The target is single-stranded DNA-binding protein.

Target sequence: MLNHVELLGRLAQVPEIRYTQSGTPVASFDLAVQVPSKNKDAAPDYIPIVCWRERAEFCGRYLSKGRQIVVEGRISTRKWKDEKTGQNRKAVEVVASNIYFADSNGGNANGNSQPANNDGFMDVPDDGQLPFN

Starting nanobody, numbered sequentially along the chain: DVQLVESGGGLVQPGGSLRLSCAASGDISRILEMGWYRQAPGKQRELVATIYDDGSTKYADSVKGRFTISRDNAKNTVYLQMNSLRPEDTAVYYCNALVVLGNGRVTYYWGQGTLVTVSS

Predicted complex (target, then binder):
Amino acid sequence: MLNHVELLGRLAQVPEIRYTQSGTPVASFDLAVQVPSKNKDAAPDYIPIVCWRERAEFCGRYLSKGRQIVVEGRISTRKWKDEKTGQNRKAVEVVASNIYFADSNGGNANGNSQPANNDGFMDVPDDGQLPFN
Amino acid sequence: DVQLVESGGGLVQPGGSLRLSCAASGDISRILEMGWYRQAPGKQRELVATIYDDGSTKYADSVKGRFTISRDNAKNTVYLQMNSLRPEDTAVYYCNALVVLGNGRVTYYWGQGTLVTVSS
């Protein structure tokens, strides 16, 4: 199956960190991605990004508003029912599998434009389980 | 690519001390965090201690006051000084590191583990 997206952009806000009932950390933020447009004032697309587990902790500690990154991930849908209104809700988001620093101060300048191969979509190291698995 | 190698495990009596070391090598631009986890037989792997590149640390409640994590940035090496060891500290201890690779990718690496046995 194929579900892959690569996005270059800047964080629109500080990542929000939350914890599930089981204590699993999750981080969310919008990535501001420039759109092709003749209009110089065109707003970017704000793409919602979700990071899980240790990647979420990384986001909270090391990412800030305006930081330029590449996100590799997959498109996912999330559904729920709004308990106050009873309405069914749906959101589309990108679940991150890899993050690269893309600014000159955050990462190695020589490799920022060429991501690792796509075979690494899984974000868990092969030799071990994350402690939260 | 990047390799973490632990050393310093072994058999020690209750109340004793051990010092674990973990050296990172490979295509490393920067190491953001280094730390230690442990896994006893039949149990989940759990955090022991982490040290961040700003020098701050985090410890599991069960080891506070007995274990000290430290880092030698010149050698890309993290240490865990374990004092006042108890039988419940018996586990395989794993090093981990959050690494920025030469191409900018940020990912975790894990060592193979070193066994610590606390037994009389």

All the structures and binding outcomes we will discuss come from computation, not from measurement.

## Positions 29 and 102

We begin with Ser29Val/Gly102Leu, which leaves predicted binding about the same. The binder's Ser29 in CDR1 and Gly102 in CDR3 only graze the target around loop residue Asn108. The nanobody settles a little differently, and neither greasier replacement finds a lasting contact. The starting design remains the current lead.

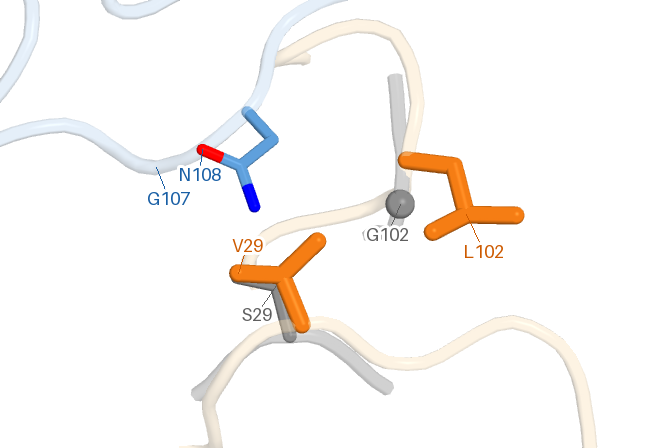
Ser29Val/Gly102Leu near target Gly107 and Asn108, with old side chains in gray, new ones in orange and target residues in blue. Only one of the repeated predictions is pictured each time, with dashes for its possible hydrogen bonds; only those that persist from model to model count as bonds in the text.

## Positions 29 and 106

Ser29Tyr/Val106Tyr is predicted to weaken binding sharply, and no reliable complex emerges. Ser29 is peripheral, but the binder's Val106 in CDR3 rests against target Phe58 and Phe101 while its backbone hydrogen-bonds to target Ile99. Valine suits such strand pairing, and tyrosine may be too large here, though the two replacements cannot be separated.

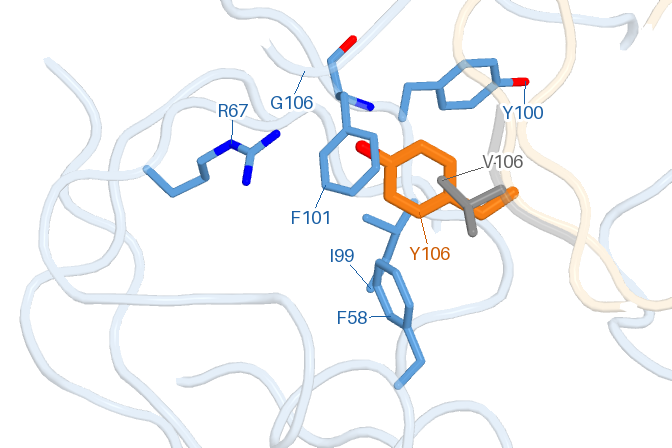
Val106Tyr overlaid on the earlier pose, with target Phe58, Ile99 and Phe101.

## Positions 52 and 98

With Tyr52Trp/Leu98Trp, predicted binding is much weaker. In the current lead, CDR2's Tyr52 lies against target Arg61, and CDR3's Leu98 meets Phe58 and Tyr62, all in a helical part of the target. The variant has no dependable placement, perhaps because two bulky rings crowd that surface.

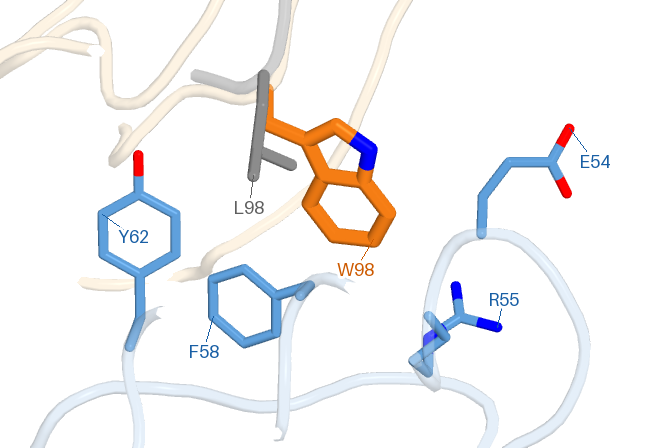
Leu98Trp beside target Glu54, Phe58 and Tyr62.

## Positions 33 and 52

Glu33Gln/Tyr52Trp underperforms in silico. In CDR1, Glu33 leans on target Tyr62, but in the repositioned binder Gln33 has no consistent partner. Trp52 spans target Arg61 and Tyr62, and the binder's Asp53 gains a hydrogen bond to Tyr62. So tryptophan can be accommodated, yet the new contacts do not add up to a better design.

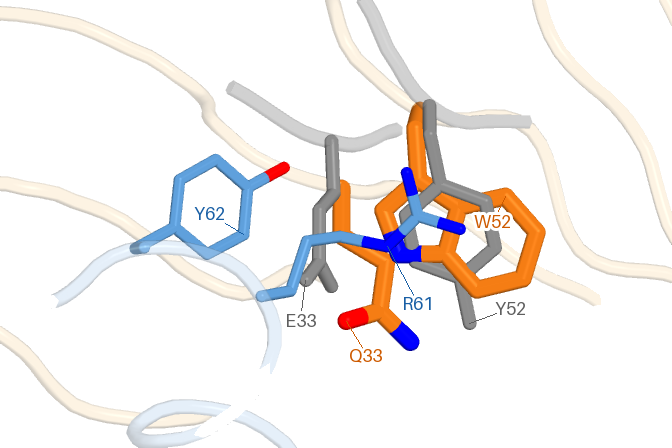
Glu33Gln/Tyr52Trp with target Arg61 and Tyr62.

## Positions 106 and 108

Next, Val106Thr/Tyr108Ser is predicted to diminish binding greatly, leaving the binder's position unresolved. Threonine keeps valine's shape but brings a hydroxyl to the spot between the target's two phenylalanines. Serine removes the CDR3 ring that lies against target Glu54. Either loss of nonpolar surface could be responsible.

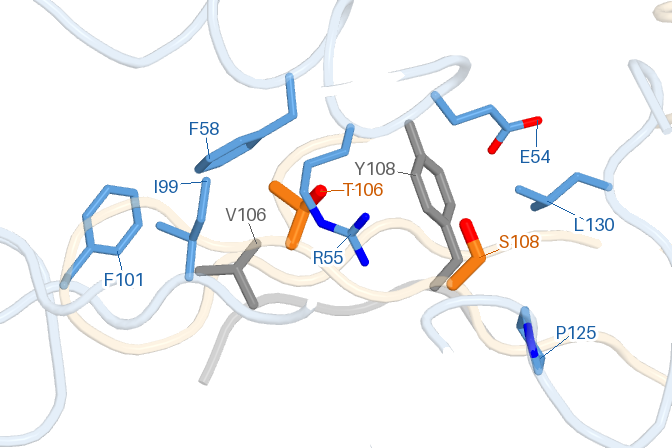
Val106Thr/Tyr108Ser superimposed on the earlier pose, with target Glu54, Phe58 and Phe101.

## Positions 98 and 108

Leu98Pro/Tyr108Phe underperforms badly in silico, with no credible docking. Phenylalanine preserves the ring that faces target Glu54 and drops only a hydroxyl. Proline is the more drastic change: it shortens the side chain reaching target Phe58 and Tyr62 and constrains the base of CDR3. That makes it the likelier culprit, although it is not tested alone.

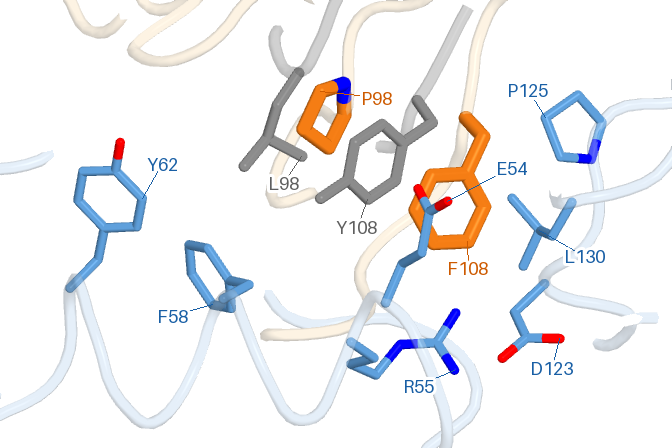
Leu98Pro/Tyr108Phe placed on the earlier pose, near target Glu54, Phe58 and Tyr62.

## Positions 32 and 108

For Leu32Asp/Tyr108Gly, predicted binding is far weaker, and the binder cannot be placed with any certainty. Leu32 in CDR1 nestles against target Phe58 and Tyr62, where a charged aspartate would probably be costly to bury. Glycine, meanwhile, leaves no side chain to meet target Glu54.

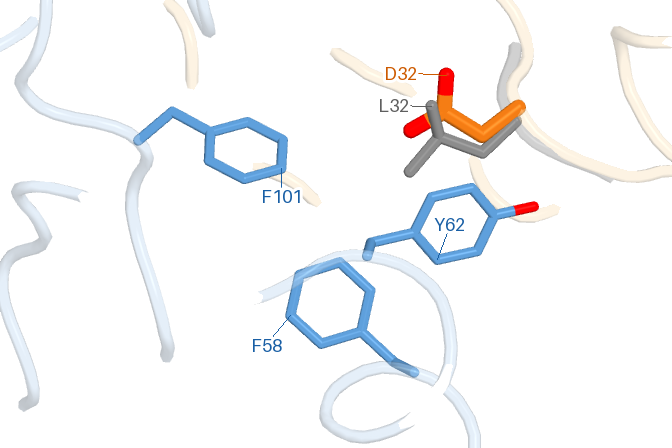
Leu32Asp overlaid on the earlier pose, with target Phe58, Tyr62 and Phe101.

## Positions 100 and 101

Val100Leu/Leu101Ile is predicted to weaken binding severely. The binder's Val100 touches target Phe101, while its CDR3 neighbor Leu101 has no regular partner. Both replacements are conservative, yet no convincing complex forms. The contacts do not explain so large a drop, though altered branching might disturb the loop's shape.

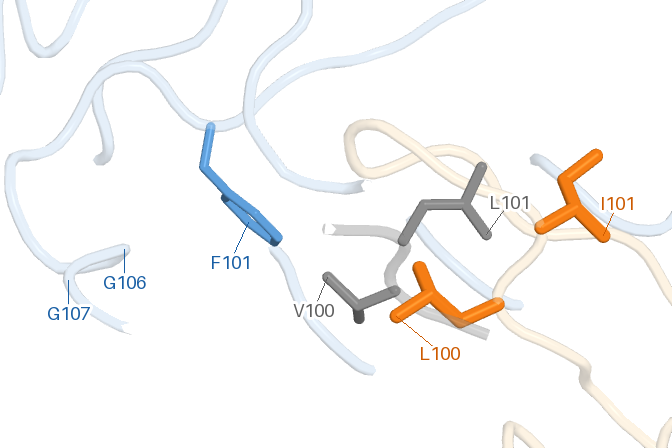
Val100Leu/Leu101Ile near target Phe101, Gly106 and Gly107.

## Positions 52 and 56

Tyr52Asp/Ser56Glu underperforms by a wide margin in silico. In CDR2, Tyr52 lies along target Arg61 and Ser56 just brushes it. Acids near an arginine sound attractive, but no trustworthy arrangement appears. The binder's Asp54 already forms a salt bridge with Arg61, so extra acids may crowd like charges while sacrificing the ring's contact.

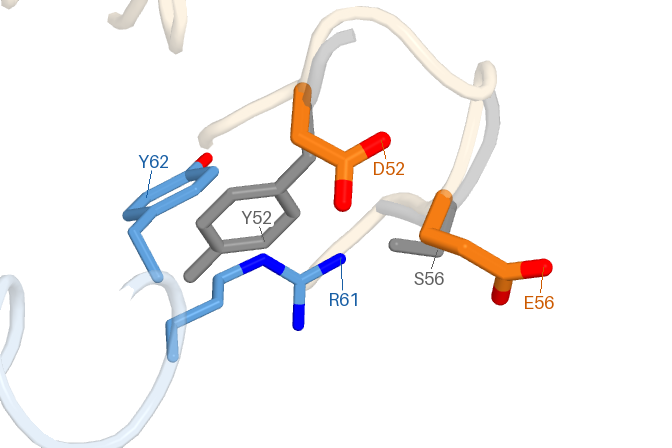
Tyr52Asp/Ser56Glu superimposed on the earlier pose, with target Arg61 and Tyr62.

## Positions 105 and 108

Arg105Ile/Tyr108Leu is predicted to diminish binding steeply and gives no well-defined complex. CDR3's Arg105 hydrogen-bonds to Asn98 and lies over Tyr100 on the target's strand. Isoleucine cannot make that side-chain bond, and leucine removes the ring beside target Glu54. We cannot tell from this pair which change matters.

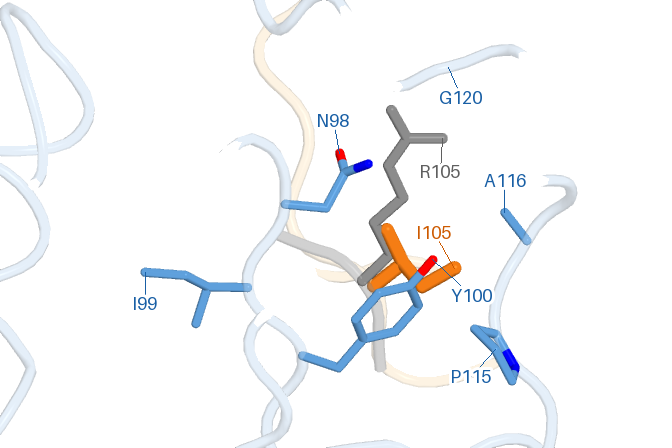
Arg105Ile placed on the earlier pose, near target Asn98, Ile99 and Tyr100.

## Positions 33 and 105

Glu33Gln/Arg105Leu is predicted to strengthen binding. The binder adjusts its seat, and Gln33 hydrogen-bonds to target Tyr62, which glutamate only leaned on. Leu105 gives up arginine's hydrogen bond but lies against both target Asn98 and Tyr100, a plausible fit for a nonpolar side chain.

That hydrogen bond is therefore dispensable in this combination. Gln33 made no steady contact when paired with Trp52, so its value seems to depend on context. Both replacements are carried forward in the current lead.

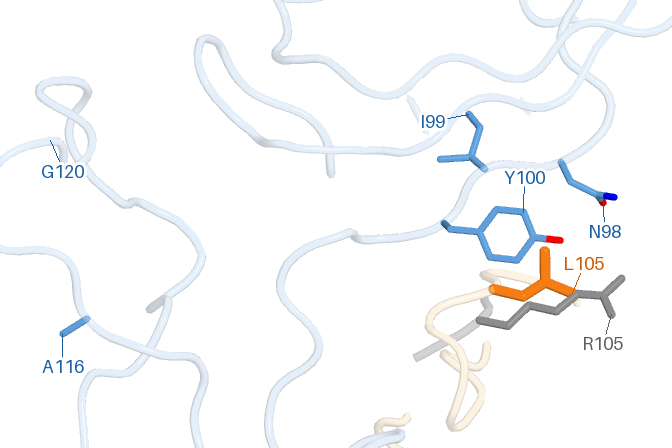
Arg105Leu with target Asn98, Ile99 and Tyr100.

## Positions 54 and 101

Asp54Glu/Leu101Gln is predicted to boost binding. In the current lead, the binder's Asp54 has slipped to the edge of contact with target Arg61. Glutamate, one carbon longer, restores the salt bridge as the binder moves again, although its Leu32 loses touch with target Phe58.

Binder position 101 has no persistent contact before or after, so a polar residue seems reasonable there. The salt bridge is the more visible explanation, but neither replacement is isolated. This variant becomes the current lead.

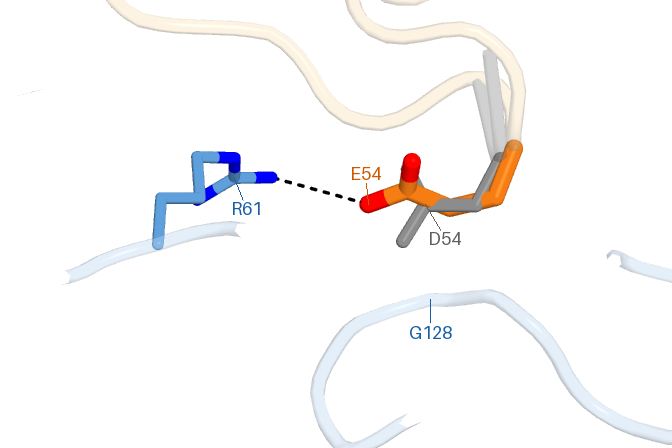
Asp54Glu near target Arg61, with the previous binder overlaid on the new pose.

## Positions 30 and 52

With Arg30Asp/Tyr52Asp, predicted binding is weaker. CDR1's Arg30 hydrogen-bonds to the backbone of target Gly107, a link that aspartate loses. Asp52 does form a salt bridge with target Arg61, but the binder moves, losing the bridge from its own Glu54 and the bond from Gln33 to target Tyr62. The new acid appears to displace an interaction instead of adding one.

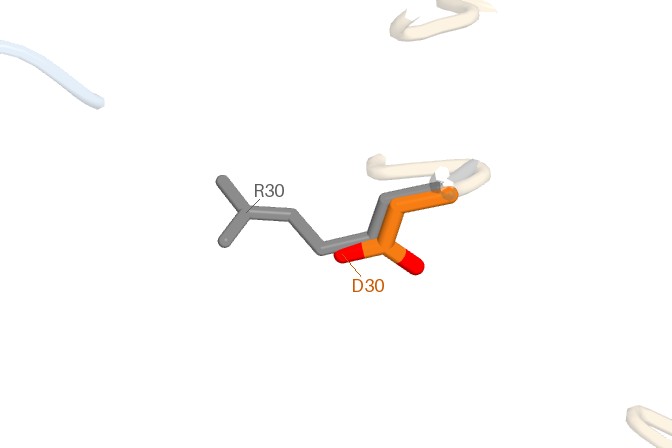
Arg30Asp with the previous binder overlaid on the new pose and no target residue near enough to draw.

## Positions 32 and 104

Leu32Ile/Gly104Leu falls far short in silico, underperforming with no reliable binding geometry. The binder's Leu32 now touches target Tyr62 and Phe101, and its backbone hydrogen-bonds to Tyr62. CDR3's Gly104 pairs backbone to backbone with target Phe101. Isoleucine branches closer to the main chain, and leucine restricts a backbone that glycine leaves flexible, so either could disturb the fit.

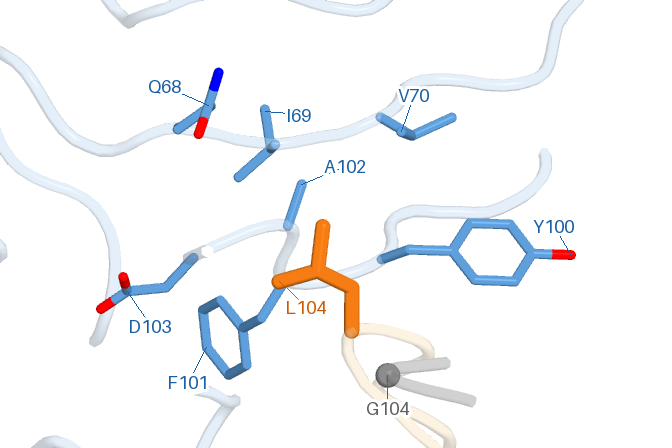
Gly104Leu superimposed on the earlier pose, near target Tyr100, Phe101 and Ala102.

## Positions 32 and 52

Leu32Gln/Tyr52Glu is predicted to weaken binding drastically, and the model finds no convincing placement. Glutamine brings a polar amide against target Tyr62 and Phe101, while glutamate replaces the ring lying along target Arg61. Both trade broad packing surface for polar groups, which may suit this patch poorly.

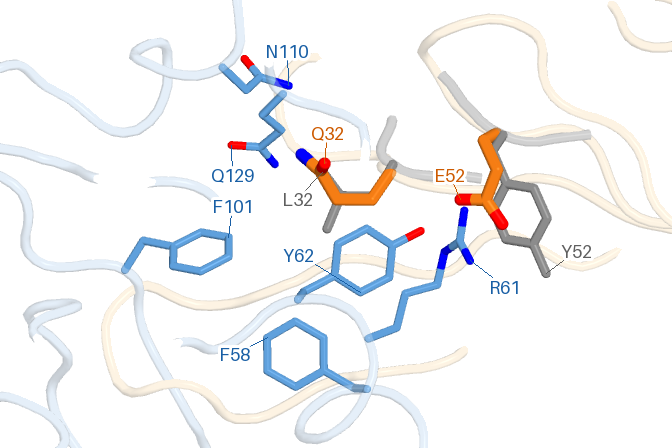
Leu32Gln/Tyr52Glu placed on the earlier pose, with target Arg61, Tyr62 and Phe101.

## Positions 98 and 105

Leu98Phe/Leu105Pro gives much weaker predicted binding. The binder's Phe98 keeps target Phe58 but trades Tyr62 for Glu54 and Glu57, while Pro105 still meets target Asn98 and Tyr100. The displaced binder gains other contacts, including a hydrogen bond from its Tyr37 to target Glu57.

However, its Val100 and Asn103 leave target Phe101 and Tyr100, respectively, and Gly104 loses its backbone bond to Phe101. Gains on the helix apparently cannot repay a loosened hold on the strand.

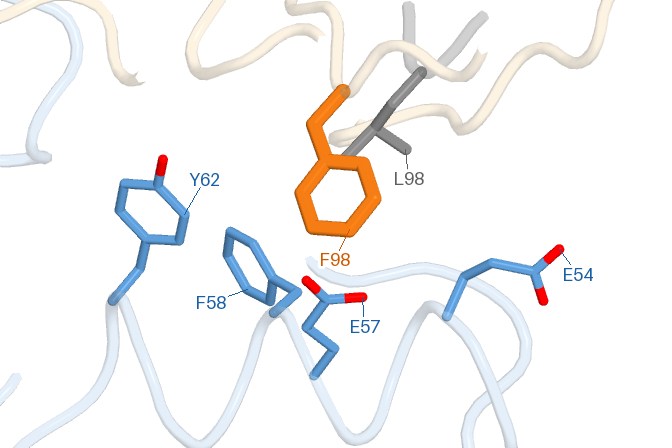
Leu98Phe among target Glu54, Glu57, Phe58 and Tyr62.

## Positions 56 and 103

Ser56Pro/Asn103Ala is predicted to diminish binding substantially, with no dependable complex. The binder's Ser56 only skims target Arg61, but proline could distort CDR2. Alanine trims away much of the CDR3 side chain that rests on target Tyr100. Both positions may matter for loop shape as well as contact.

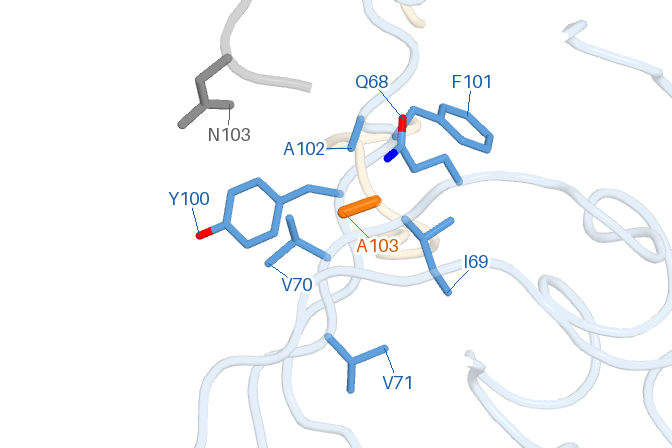
Asn103Ala overlaid on the earlier pose, near target Tyr100, Phe101 and Ala102.

## Positions 103 and 104

Asn103Leu/Gly104Asn underperforms heavily in silico. As the binder repositions, Leu103 keeps only a glancing contact with target Tyr100. Asn104 retains the backbone pairing with target Phe101 and adds another hydrogen bond and some packing there. The contacts alone do not account for such a drop, but strain from replacing an asparagine and a glycine, both common in tight turns, could.

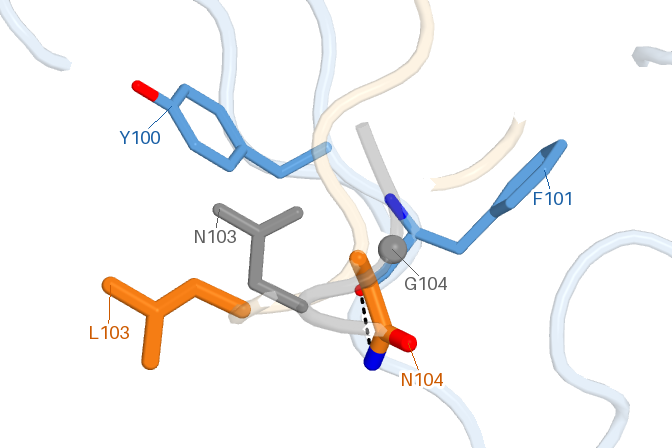
Asn103Leu/Gly104Asn with target Tyr100 and Phe101.

## What the target wants

The best design overall carries Glu33Gln/Asp54Glu/Leu101Gln/Arg105Leu. Its predicted binding is far stronger than the starting design's, and confidence in its modelled interface is moderate.

Final sequence: DVQLVESGGGLVQPGGSLRLSCAASGDISRILQMGWYRQAPGKQRELVATIYDEGSTKYADSVKGRFTISRDNAKNTVYLQMNSLRPEDTAVYYCNALVVQGNGLVTYYWGQGTLVTVSS

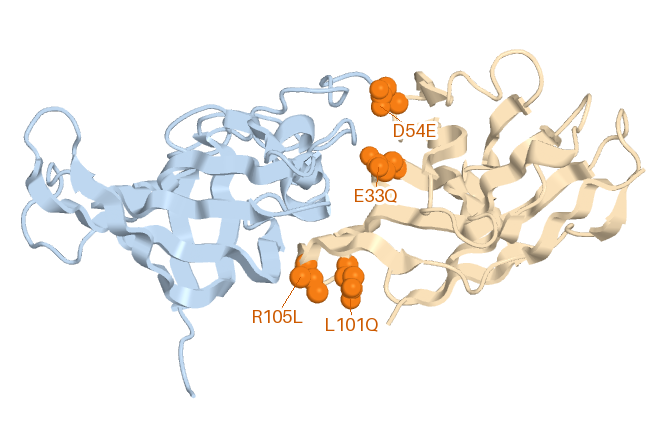
The final complex, with the target in pale blue, the binder in pale orange and side chains that differ from the start as orange spheres.

The predictions favor a binder that holds both the target's helix and its strand. On the helix, they favor leucines at binder positions 32 and 98 against the aromatic patch around target Tyr62, with Gln33 supplying a hydrogen bond. Target Arg61 is best served by the ring of Tyr52 and a long acid at binder position 54, while the binder's Tyr108 covers target Glu54.

On the strand, they favor backbone pairing from the binder's Gly104 and Val106 to target Phe101 and Ile99. Compact valines at binder positions 100 and 106 meet Phe101, and Asn103 and a nonpolar Leu105 meet target Tyr100. The binder's Arg30 adds a link to the loop at target Gly107.

Since every replacement comes in a pair, the warnings are provisional. The predictions argue against polar residues at binder position 32, larger or more polar ones at 106, extra acids in CDR2, prolines in the binding loops and changes to the Asn103–Gly104 pair. They favor keeping aromatic rings where the binder already has them, and preserving the shape of CDR3 over simply adding contacts.